How does a small protein grip a surface where exposed β-strands and greasy side chains lie among charged ones? Backbone groups need hydrogen-bond partners, nonpolar patches favor cover, and burying a charge costs hydration. Our target, phosphopantetheine adenylyltransferase from Rikenellaceae, posed all of these problems.

The target sequence: MERRALFPGSFDPFTLGHKVVVDQALELFDRIVIAVGVNSEKRGLMTAENRVRLIRDLYKDNHRIEVRTYTELTGAFCRELGIRFILRGLRNNVDFEYERNIAQVNQTLFPEVETILLFTPAKYVAISSSVIRELVTFGGDPTPLMPQNINIKDYL

The starting minibinder, 66 residues long: MNIILKAREIIKEKTKLGVLFILFTDEDFDIKGSFSFDVTMTDGVTYRVFADGDDATIVRKEDLDQ

All the structures here were modeled, so every effect on binding is a prediction, not a measurement.

At the outset, the binder's first strand paired with the target's backbone at T115 and L117. Its first helix lay against target L28, F85 and E114, and a loop reached toward target Q24. Each design was made from the best so far, the incumbent, and compared with it.

We begin with L20->R + F29->H + I31->D. Binder L20 had touched target Q104 and Q107, binder F29 target Q24, L28 and L118, and binder I31 target E27. This design was predicted to stick far worse than the incumbent. No reliable pose emerged. Trading three nonpolar side chains for polar ones probably cost too much, though none could be blamed alone.

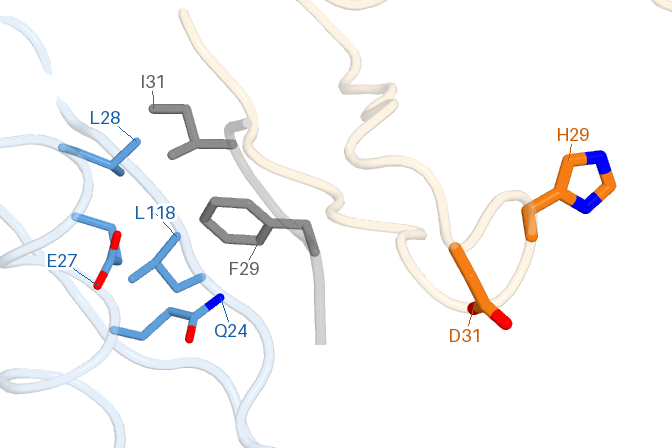
F29->H + I31->D, laid onto the earlier pose near target Q24, E27, L28 and L118, with old side chains gray, new ones orange and target residues blue. Here and below, any dashes link polar atoms that lie close in one sampled model; a bond that most other predictions lack is treated as absent in the text.

Next came L23->V + F24->L + I31->P. Binder L23 had rested on target L117 and F119, F24 on target L28, I116 and L118, and I31 on target E27. In predicted binding, this was neither a gain nor a loss. Valine and proline kept their predecessors' contacts, while leucine lost the packing but retained the backbone hydrogen bond to target L117. Preserved strand pairing may have sufficed.

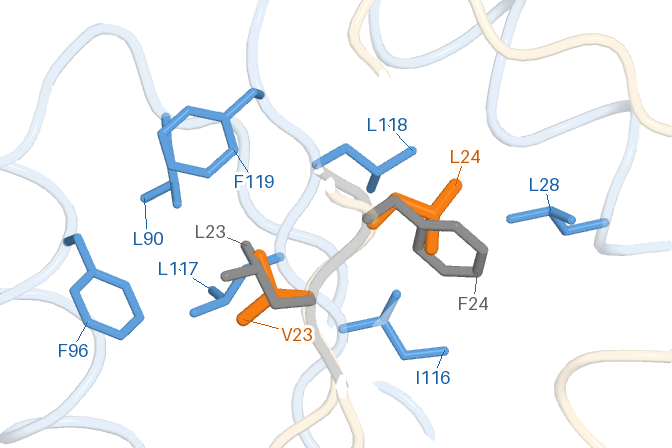
F24->L + L23->V beside target L28, F96 and I116 through F119.

D28->L replaced a binder aspartate that only grazed target Q24 and P121. It outperformed the incumbent in the model and took its place. The leucine packed against target Q24, E27 and L28, and its backbone hydrogen-bonded to Q24. That closer fit may have helped here, although the binder's neighboring F29 gave up contacts.

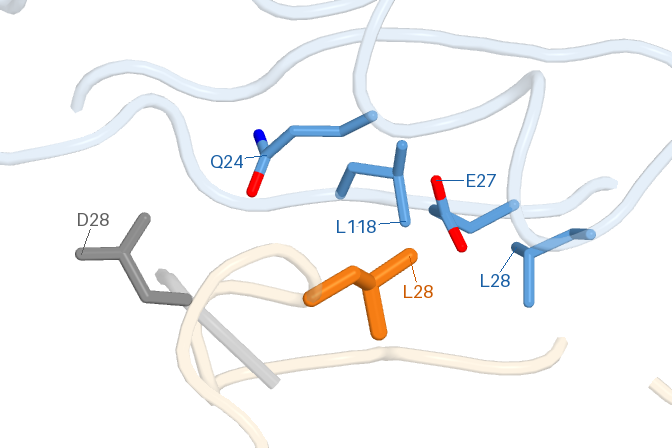
D28->L near target Q24, E27, L28 and L118, with the old binder laid onto the new pose.

L23->F enlarged the binder side chain lying on target L117 and F119. The resulting binder was expected to hold far more weakly. The ring kept both contacts and added target L90 and F96, so contacts alone did not explain the loss. Since valine had been tolerated, perhaps the ring was too bulky.

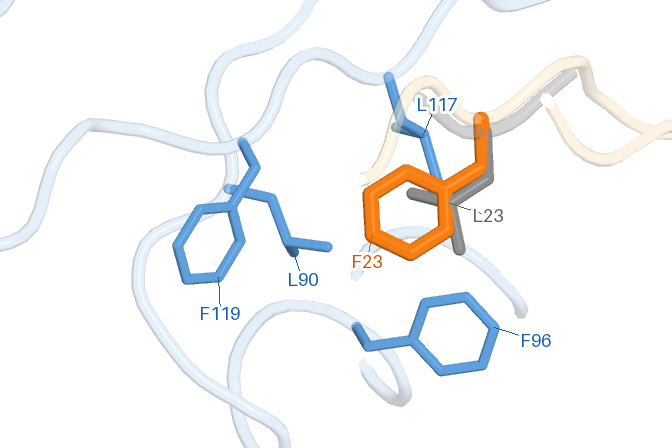
L23->F among target L90, F96, L117 and F119.

In R8->I + L28->D + D55->T, binder R8 had formed a salt bridge with target E114 while sitting near target R84. Binder L28 had touched target Q24, E27 and L28, and D55 had no steady partner. Predicted binding was about unchanged. Isoleucine barely reached target F85 and E114, and the other two made no lasting contact. Relief from the repulsion by R84 might have offset the losses.

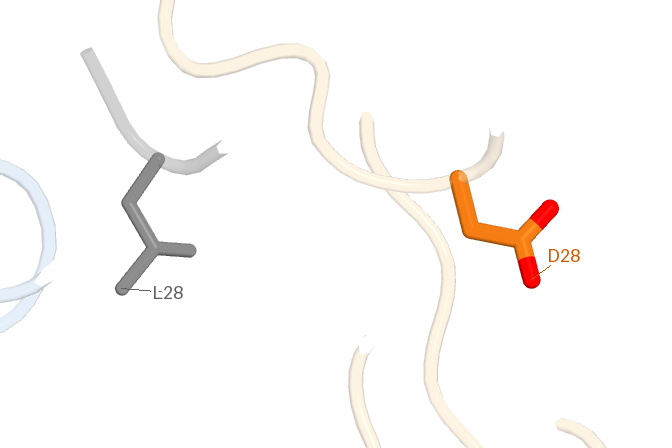
L28->D, with the old binder laid onto the new pose and no target residue near enough to draw.

F21->E put a carboxylate where the binder's ring had met target F96, R100, A103, T115 and L117. It fell far short of the incumbent in the calculations and had no dependable pose. Even with R100 nearby, this largely nonpolar patch probably could not repay the cost of burying a charge.

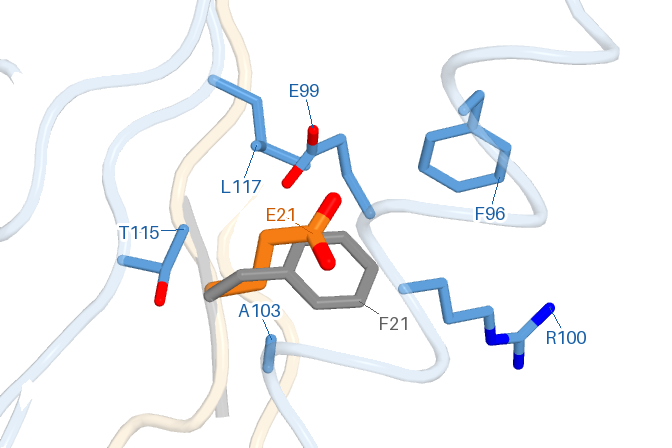
F21->E, laid onto the earlier pose among target F96, E99, R100, A103, T115 and L117.

F21->I changed the same ring, with the same partners. This binder was predicted to stick about as well as the incumbent. Isoleucine still touched target R100, A103 and L117, while binder L23 picked up target F96. Nonpolar character apparently mattered more than aromaticity.

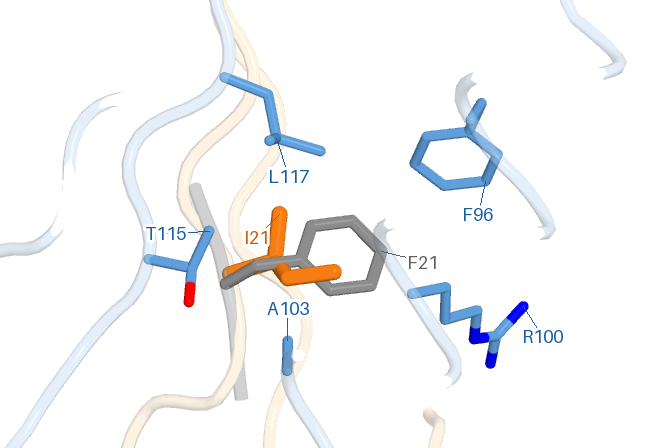
F21->I beside target F96, R100, A103, T115 and L117.

F29->Y added a hydroxyl to the binder ring that now lay on target D23 and Q24. For modeled binding, it made little difference. Tyrosine kept only the Q24 contact, suggesting that this position was undemanding.

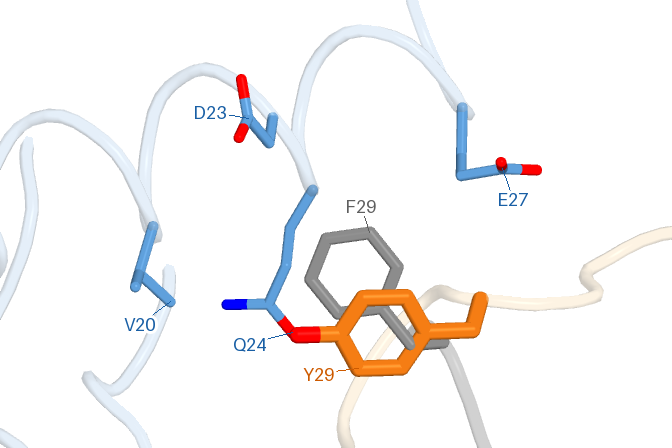
F29->Y near target V20, D23, Q24 and E27.

Then came L20->Q + I22->E + E27->R. Binder L20 had touched target Q104 and Q107, and binder E27 target P121. Binder I22 had packed on target I116 and paired with the backbone of T115 and L117. The set was computed to underperform the incumbent badly, and no convincing pose was found. A charge within the paired strand was a plausible culprit, but was never tested alone.

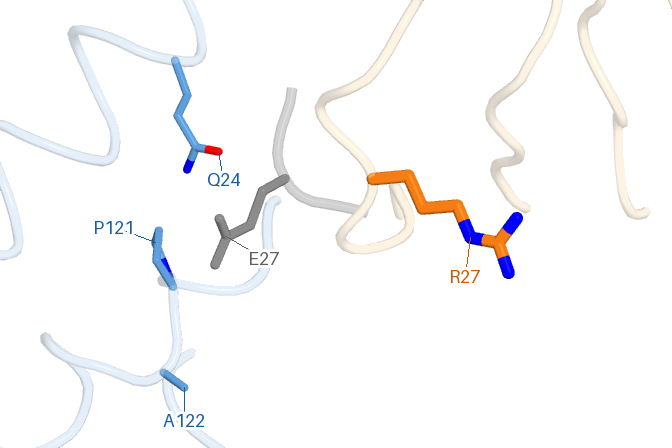
E27->R, laid onto the earlier pose near target Q24, P121 and A122.

I4->W altered a residue of the binder's first helix that scarcely reached target L28. This design was predicted to bind far better, and became the incumbent. Tryptophan packed against target L28, F29, F85 and I116 and hydrogen-bonded to the backbone of L28. Its broad ring likely covered a nonpolar patch that isoleucine had left open, with the indole NH supplying a polar anchor.

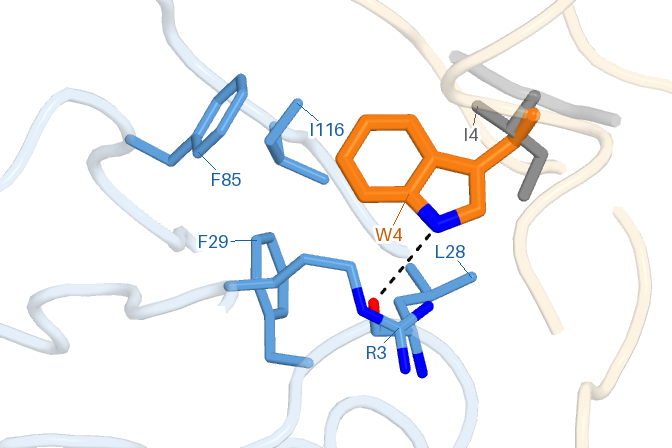
I4->W among target R3, L28, F29, F85 and I116.

F29->I removed the binder ring touching target V20, D23 and Q24. In expected binding, it was neither an advance nor a setback. Isoleucine held on to D23 and Q24, so a ring again seemed optional.

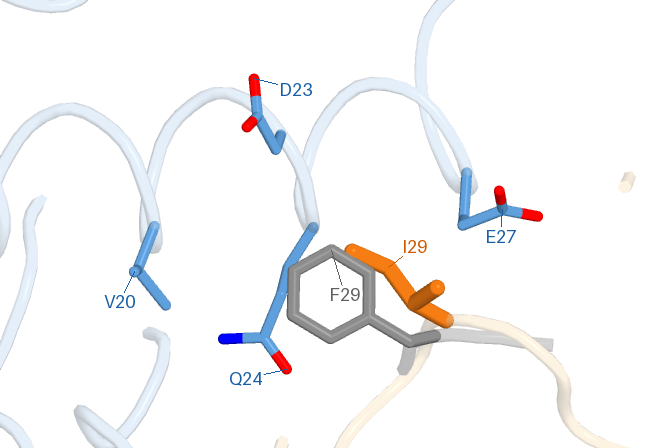
F29->I near target V20, D23, Q24 and E27.

E27->D shortened a binder side chain resting on target P121. It roughly matched the incumbent in the model. Aspartate exchanged that contact for a hydrogen bond to target Q24, while binder L28 lost its own bond to Q24, possibly an even trade.

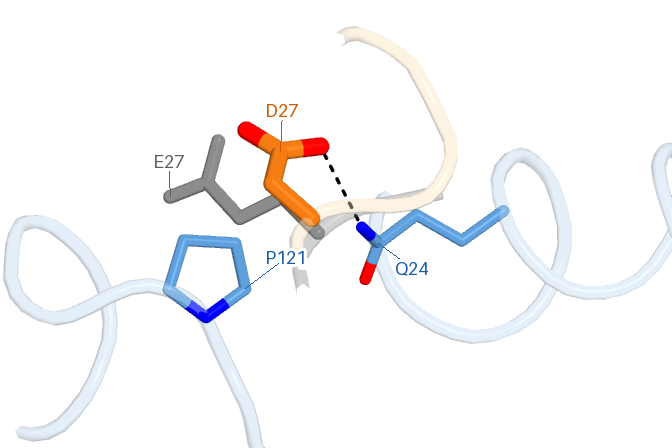
E27->D beside target Q24 and P121.

D30->E lengthened a binder residue that merely brushed target E27. The binder was predicted to hold about as well as before. Glutamate found no steady partner and presumably remained in water.

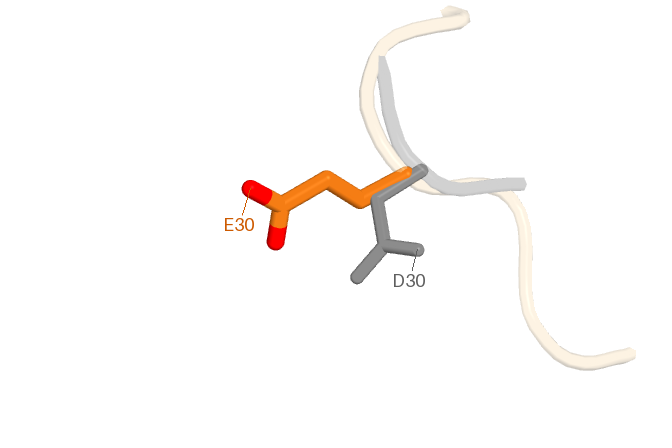
D30->E, with no target residue close enough to draw.

Consider now L5->I + F21->L + L23->E. Binder L5 had touched target R3 and F85, F21 target F96, R100, T115 and L117, and L23 target L117 and F119. For predicted binding, this was a large step backward. It yielded no trustworthy pose. Glutamate facing two nonpolar residues was the likeliest cause, though the mutations were not separated.

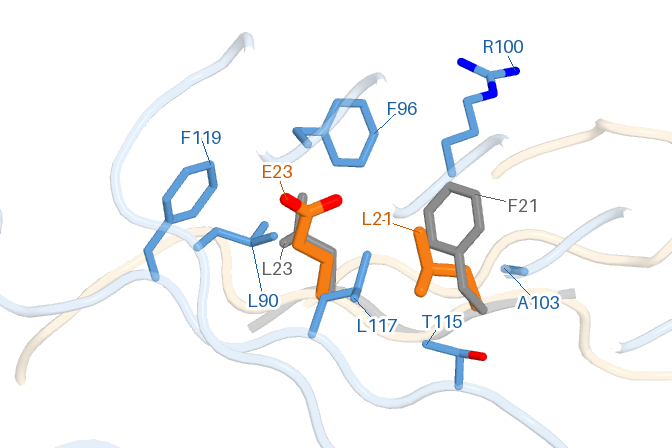
F21->L + L23->E, laid onto the earlier pose near target F96, R100, L117 and F119.

F21->E was tried again, now alongside W4, replacing the ring on target F96, R100, T115 and L117. It trailed the incumbent by a wide margin in the calculations, again without a credible pose. The tryptophan apparently could not compensate for a charge here.

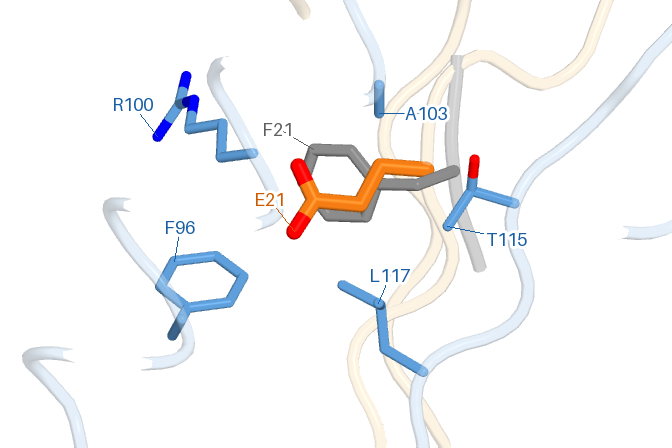
F21->E, laid onto the earlier pose among target F96, R100, A103, T115 and L117.

In L5->N + L28->D + I31->R, binder L5 had packed on target R3 and F85. Binder L28 had touched target E27, L28 and L118 and hydrogen-bonded to Q24, while I31 grazed target E27. This design was predicted to stick better than the incumbent, and replaced it. Asparagine kept only R3, aspartate barely met Q24, and arginine had no steady partner. Elsewhere, binder W4 gained target R3, and binder E27 gained hydrogen bonds to target Q24 and A122, though other contacts disappeared. The loop may have settled differently, but the contacts did not clearly explain the gain, and no single mutation could claim it.

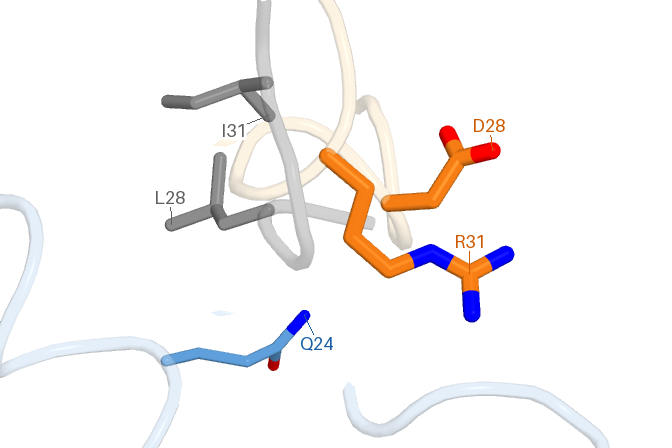
L28->D + I31->R near target Q24, with the old binder laid onto the new pose.

That design was the best overall, with a confidently modeled interface and far better predicted binding than the start. It carried I4->W + L5->N + I31->R, position 28 having returned to aspartate.

Its sequence: MNIWNKAREIIKEKTKLGVLFILFTDEDFDRKGSFSFDVTMTDGVTYRVFADGDDATIVRKEDLDQ

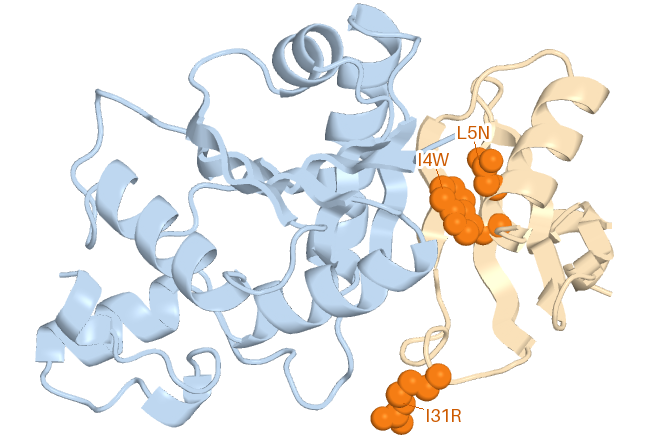
The final complex, with the target pale blue, the binder pale orange and side chains differing from the start as orange spheres.

So what did this target want? The predictions favored a binder strand paired with target T115 and L117, with nonpolar side chains from positions 20 to 24. Binder position 21 accepted phenylalanine or isoleucine, while 23 suited leucine or valine. At binder position 4, they strongly favored tryptophan against target L28, F29 and F85. Binder R8 and K12 formed salt bridges to target E114, although R8 appeared replaceable, and the loop from 27 to 31 tolerated considerable variety. The predictions argued against glutamate at 21, phenylalanine at 23, and combinations that put charge into the paired strand.